Reading the interface between a minibinder and a MarR family regulator

The target is a MarR family DNA-binding transcriptional regulator, or possibly one domain of it, from unclassified Hyphomicrobiales.

Target sequence: MAKGLDLTDTPAFLLLLAANLMARPFADTLGRKHDLTLAEWRCMMVLASKSGLANIDVAEASGVDVMTASRALRRLARHGRLERRLDPADKRRMVGTLTQKGLQLYRTIAVSAEQRLEMLLTDLSARDRAELSRYLRAIIGRLR

Starting binder, 64 residues: MTEDERRIVRKLARGELYDDEDYRLIERLRDESDDPVVRALMRIITGDEPFSAAAFRELIRRLE

The site spans a mostly helical stretch of the target from Ala54 to Arg74, along with strand residues Arg84 and Met94 and loop residues Arg92 and Arg93. All structures and outcomes here are computed, and none comes from an assay. Each step edits the parent, the best binder so far, and is judged against it.

We begin in the binder's second helix, where Tyr23 rests against target Met67 and Arg71. True or false: Tyr23→Met changes binding very little?

Prediction: False; binding improves greatly, and the edit is kept. Met23 retains both partners and adds target Ser70, while binder Ile45 gains a backbone hydrogen bond with target Val66. Some polar contacts elsewhere disappear, but the slimmer, flexible side chain may let the surfaces settle together better.

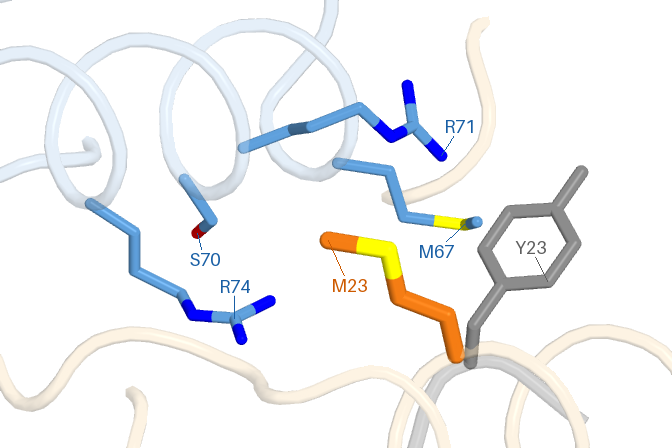
Tyr23→Met near target Met67, Ser70 and Arg71, with the old side chain gray, the new one orange and target residues blue. These views use one predicted model apiece and draw its polar contacts as dashes; some don't hold up in repeat predictions, and the text doesn't count them.

Binder Ile44 has no consistent target contact, while Phe51 lies against target Ile56 and Glu60. What does Ile44→Met/Phe51→Val do to the interaction?

Prediction: It tightens the interaction, and both edits join the parent. Met44 grazes target Val66, and Val51 meets target Ala59, Glu60 and Val66. A smaller loop residue may fit more easily, though neither edit can be credited alone.

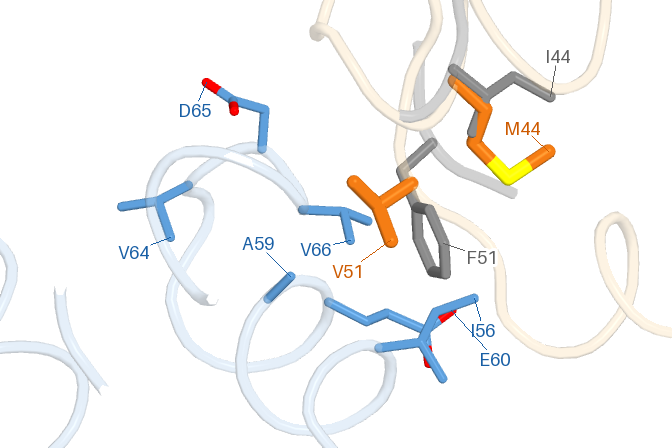
Ile44→Met/Phe51→Val near target Ile56, Ala59, Glu60 and Val66.

Leu12, in the binder's first helix, leans on target Ile56. Would Leu12→Lys disrupt binding?

Prediction: Yes, severely, so we keep the parent. No reliable bound arrangement emerges, plausibly because a charged group is a poor partner for isoleucine's hydrocarbon side chain.

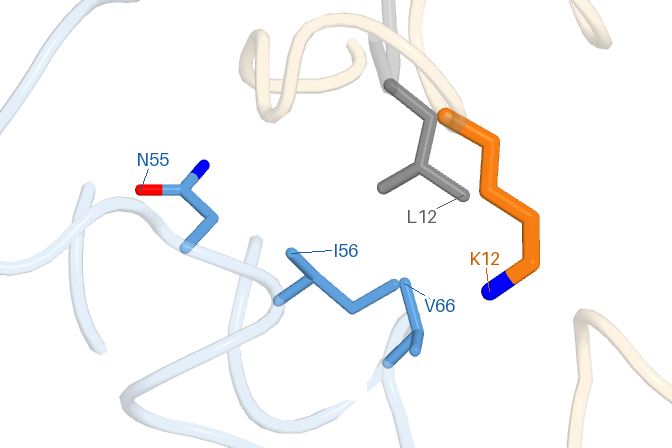
Leu12→Lys beside target Asn55, Ile56 and Val66.

Binder loop residue Leu17 nestles among target Asn55, Ser70, Leu73, Arg74 and Arg84. Is it true that Leu17→Arg makes little difference?

Prediction: No; binding deteriorates sharply, and Leu17 stays. The variant cannot be placed with confidence. The likely trouble is a positive charge brought between two target arginines, together with lost hydrophobic packing.

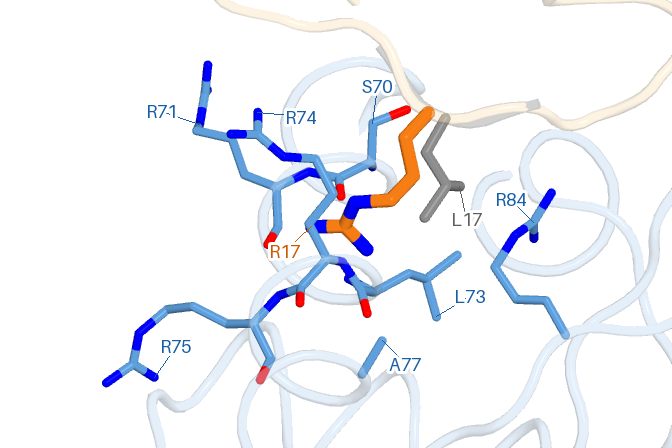
Leu17→Arg, laid onto the parent's pose, near target Leu73, Arg74 and Arg84.

In the same binder loop, Gly15 makes a backbone hydrogen bond with target Arg84. How does Gly15→Glu affect the interaction?

Prediction: It loosens it greatly and is dropped. The binder's position becomes uncertain. Glycine allows backbone angles that strain other residues, and this loop may need that freedom, or simply lack room for a side chain.

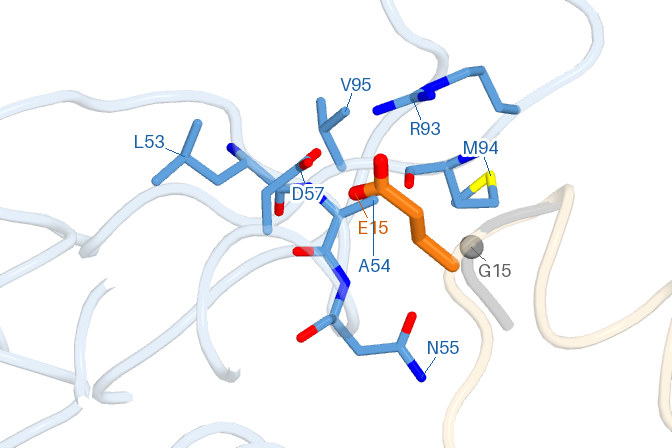
Gly15→Glu, overlaid on the parent's pose, near target Asn55, Arg93 and Met94.

Return to binder Leu17, beside target Leu73 and two arginines, and add binder Ala53, which has a backbone hydrogen bond with target Glu60. Would Leu17→Lys/Ala53→Phe disrupt binding?

Prediction: Yes, badly, and neither edit is kept. There is no dependable complex to inspect. Positive charge at position 17 is again a suspect, although the bulky phenylalanine could contribute.

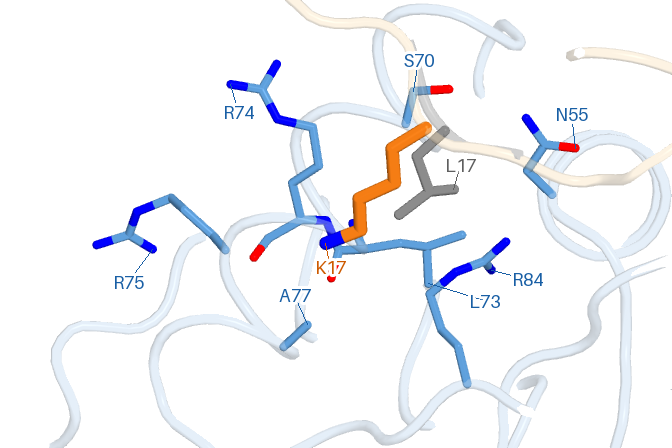
Leu17→Lys, placed on the parent's pose, near target Leu73, Arg74 and Arg84.

Binder Tyr18 lies against target Val66 and Ser70 and makes a backbone hydrogen bond with target Arg74. True or false: Tyr18→Ser leaves binding much as it is?

Prediction: False; binding is far weaker, so tyrosine remains. The variant finds no convincing placement. Serine is probably too small to cover the target surface or support the loop as a ring does.

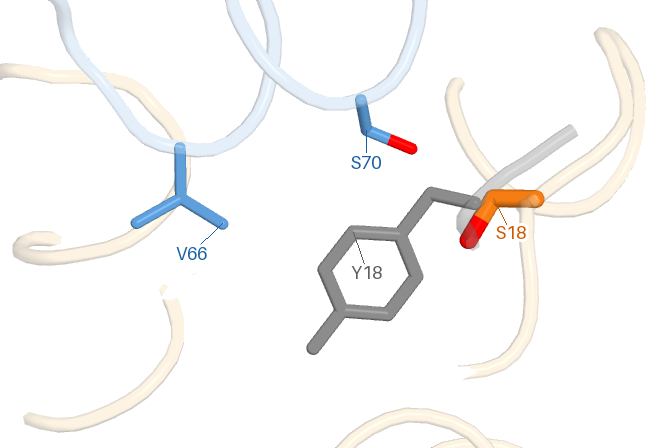
Tyr18→Ser beside target Val66 and Ser70.

Gly47, in the loop after the binder's third helix, only brushes target Asp65. What does Gly47→Asn do to the interaction?

Prediction: It loosens it drastically, and the parent stands. No trustworthy bound structure results. So faint a contact does not explain the loss; perhaps the turn itself needs glycine.

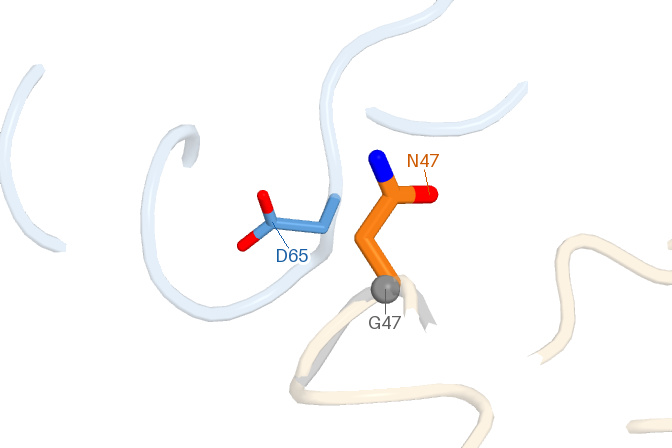
Gly47→Asn, laid onto the parent's pose, beside target Asp65.

Binder Glu27 touches target Met67, and binder Leu17 counts target Asn55 and Ser70 among its neighbours. Would Leu17→Phe/Glu27→Ile disrupt binding?

Prediction: Yes, heavily, and both edits are set aside. Phe17 trades those two neighbours for target Ala77, while Ile27 hardly reaches target Met67. Binder Leu12 loses target Ile56, and binder Asp20 loses its salt bridge to target Arg74. The ring may shift the binder, but either edit could be responsible.

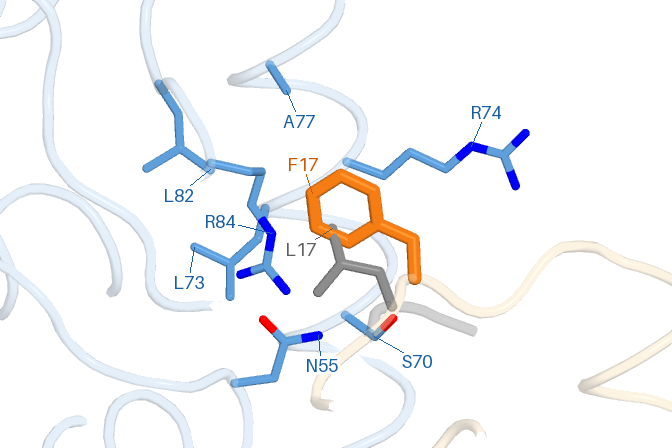
Leu17→Phe among target Leu73, Arg74, Ala77 and Arg84.

Binder Val51 sits against target Ala59, Glu60 and Val66. True or false: Val51→Thr changes binding very little?

Prediction: True, and without a gain the parent keeps valine. Thr51 still meets target Ala59 and Glu60, though not Val66. Its similar size and branching probably make it an easy substitute.

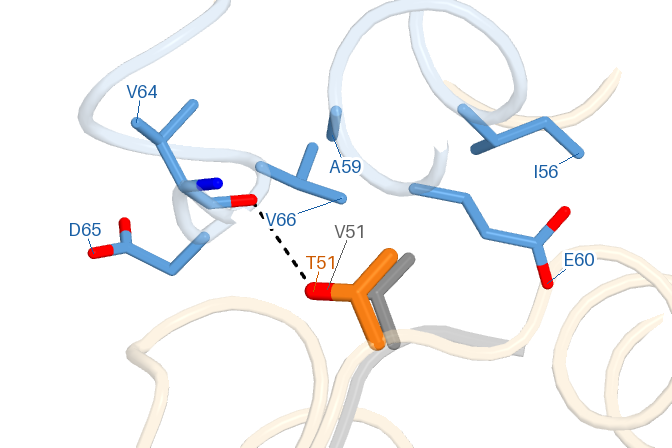
Val51→Thr near target Ala59, Glu60 and Val66.

Binder Arg14 is hydrogen-bonded to target Met94, backbone to backbone, and binder Leu17 still occupies its niche by target Leu73. What does Arg14→Gly/Leu17→Phe do to the interaction?

Prediction: It loosens the interaction, so neither edit is retained. Gly14 preserves the hydrogen bond, which needs no side chain. Phe17 again reaches target Ala77, and the same Leu12 and Asp20 contacts vanish from the binder. That repetition points toward the ring without isolating it.

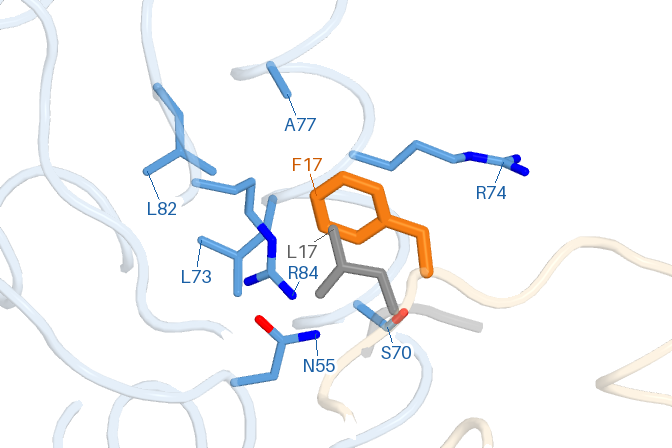
The Leu17→Phe edit of this pair, near target Asn55, Leu73 and Ala77.

Ala53, in the binder's fourth helix, shares a backbone hydrogen bond with target Glu60. Would Ala53→Glu disrupt binding?

Prediction: No, binding looks undisturbed, and the parent is unchanged. Glu53 lies near target Asp57, another negative charge. Water may screen the repulsion enough to make it harmless.

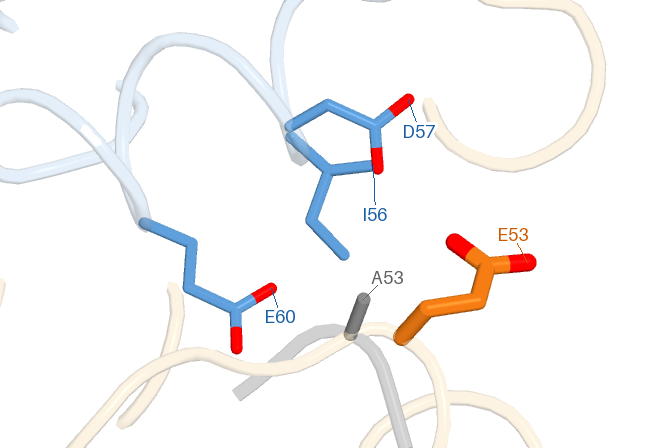
Ala53→Glu beside target Ile56, Asp57 and Glu60.

Consider binder Val51 again, against target Ala59, Glu60 and Val66. Is it true that Val51→Met hardly alters binding?

Prediction: No; binding deteriorates greatly, and valine stays. The complex cannot be modelled reliably. Since threonine is tolerated, methionine's extra length is the likelier problem, even though it is hydrophobic like valine.

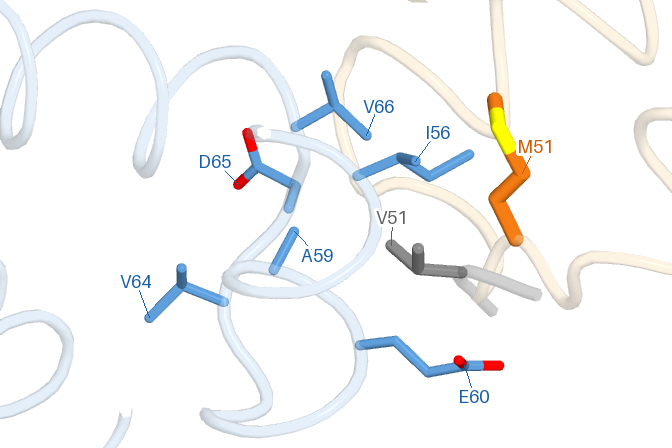
Val51→Met, overlaid on the parent's pose, near target Ala59, Glu60 and Val66.

Phe56, in the binder's fourth helix, presses on the target's Ile56. What does Phe56→Met do to the interaction?

Prediction: It tightens it, and this variant becomes the parent. Met56 touches both Ile56 and Val66 of the target. Binder Arg57 regains a salt bridge with target Asp57, while also approaching the positive target Arg93. A flexible chain may follow this hydrophobic patch better than a rigid ring.

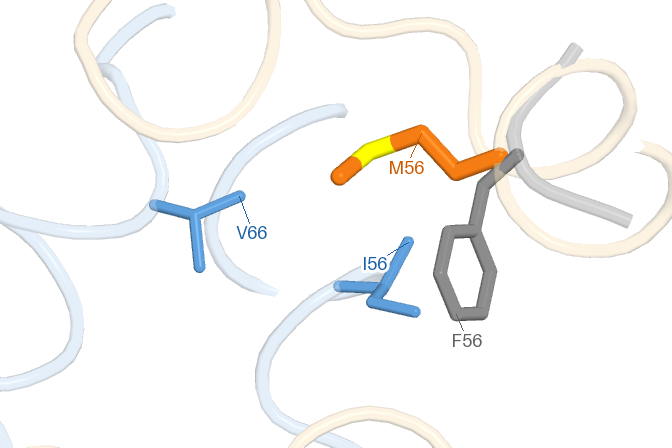
Phe56→Met beside target Ile56 and Val66.

Binder Leu12 also contacts target Ile56. Would Leu12→Tyr disrupt binding?

Prediction: Yes, severely, so leucine is retained. Tyr12 still touches target Ile56, but binder Met56 loses target Val66 and the Arg57 salt bridge opens. The larger side chain may crowd its neighbours out of position.

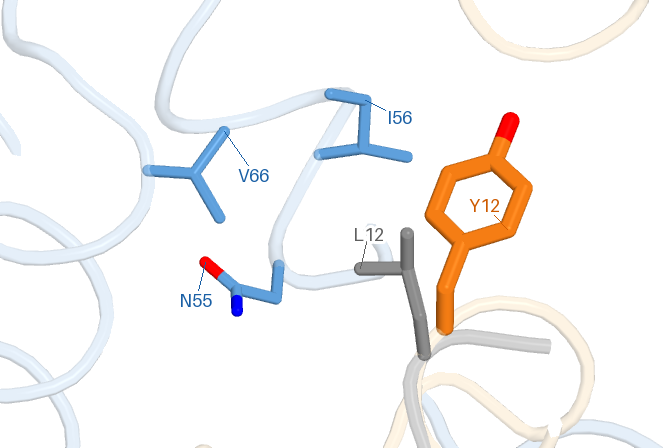
Leu12→Tyr near target Asn55, Ile56 and Val66.

While binder Leu12 meets target Ile56, binder Glu16 forms a backbone hydrogen bond with target Asn55. True or false: Leu12→Phe/Glu16→Asp has little effect?

Prediction: False; binding is much poorer, and the pair is dropped. Both contacts survive, so they do not explain the result. A poorly fitting ring would agree with the tyrosine step, but the shorter aspartate may also matter.

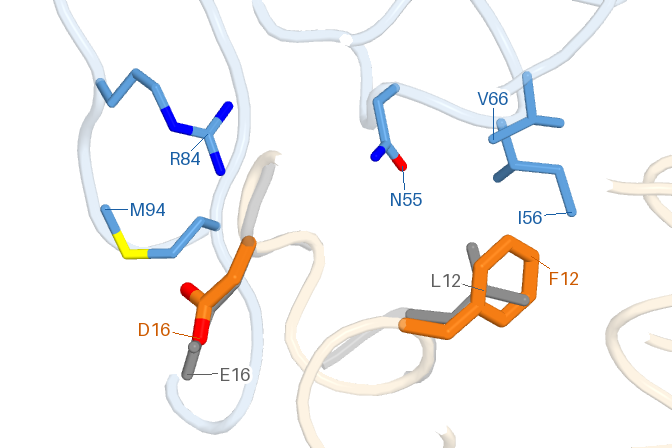
Leu12→Phe/Glu16→Asp near target Asn55, Ile56 and Arg84.

In the present parent, Tyr18 has a backbone hydrogen bond with target Arg74. How does Tyr18→Phe affect the interaction?

Prediction: Nothing notable happens; the interaction holds, and we stay with tyrosine. Phe18 keeps that bond and adds packing and a backbone hydrogen bond with target Ser70. Set beside the serine result, this suggests that the ring matters and the hydroxyl is dispensable.

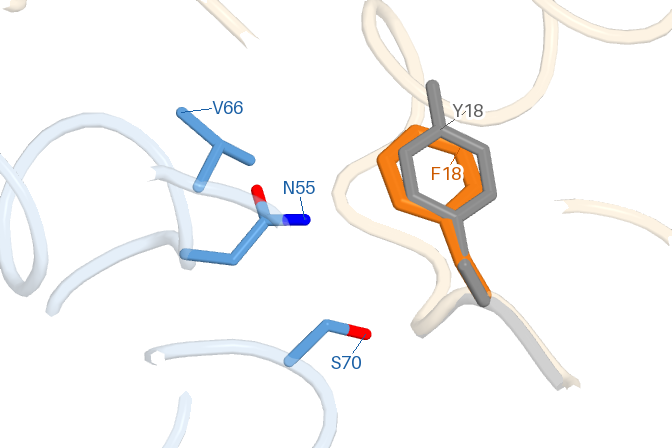
Tyr18→Phe beside target Asn55, Val66 and Ser70.

Binder Gly15 has its backbone hydrogen bond with target Arg84, while binder Asp19 just skims target Arg74. Would Gly15→Pro/Asp19→Thr disrupt binding?

Prediction: Yes, profoundly, and neither edit goes forward. No credible bound position appears. Proline restricts the backbone, which fits a need for glycine here, though the threonine's share is unknown.

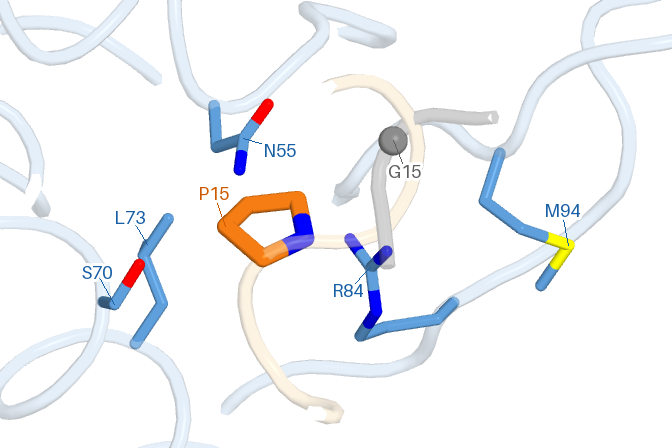
Gly15→Pro, placed on the parent's pose, near target Asn55, Arg84 and Met94.

Binder Val51 now touches target Ala59, Glu60 and Asp65. True or false: Val51→Ala changes binding very little?

Prediction: True, so the parent stands. Ala51 makes no lasting contact, but binder Ala53 and Arg57 now meet target Ile56, which binder Leu12 leaves. This repacking may offset the missing valine contacts.

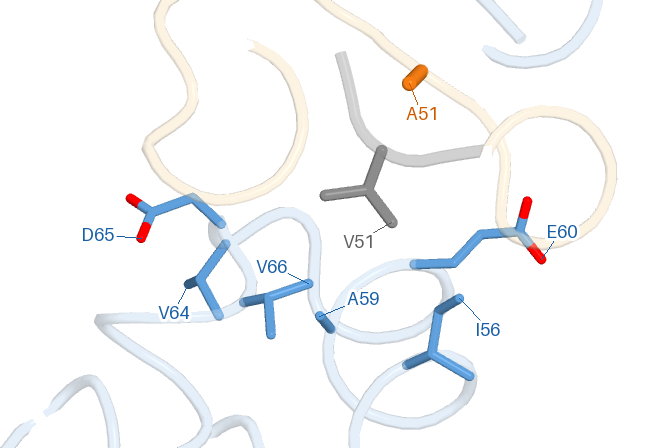
Val51→Ala near target Ala59, Glu60 and Asp65.

The best design overall carries Tyr23→Met/Ile44→Met/Phe51→Val/Phe56→Met. Its interface is modelled with confidence, and it is predicted to bind far better than the start.

Final sequence: MTEDERRIVRKLARGELYDDEDMRLIERLRDESDDPVVRALMRMITGDEPVSAAAMRELIRRLE

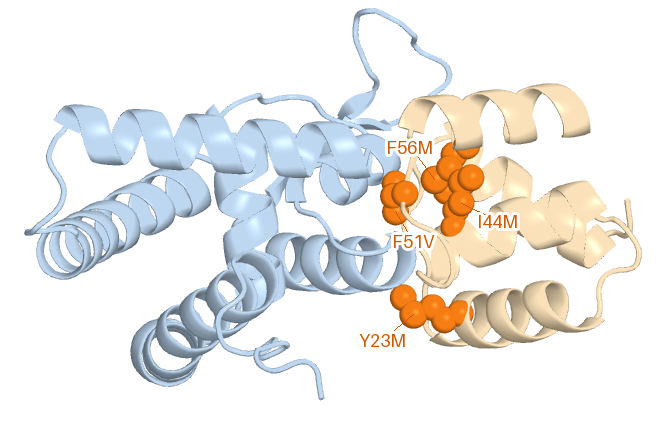
The final complex, with the target pale blue, the binder pale orange and side chains that differ from the start as orange spheres.

What, then, does this target want? The predictions favor a binder whose residues 14 to 18 make backbone hydrogen bonds with target Met94, Arg84, Asn55 and Arg74. Within that stretch they prefer glycine at 15, leucine at 17 and an aromatic ring at 18. They also favor nonaromatic hydrophobic side chains on the target's nonpolar residues: binder Leu12 and Met56 on target Ile56, binder Met56 and Ile45 on target Val66, and binder Met23 and Ile45 on target Met67.

Binder position 51 is best kept small, with valine, threonine and alanine expected to serve about equally, and position 53 tolerates glutamate. The predictions argue against positive charge at binder positions 12 and 17, a long side chain at 51, serine at 18, and replacing Gly15 or Gly47. Rings look unfavorable at 12 and probably at 17, although the evidence at 17 comes only from paired edits.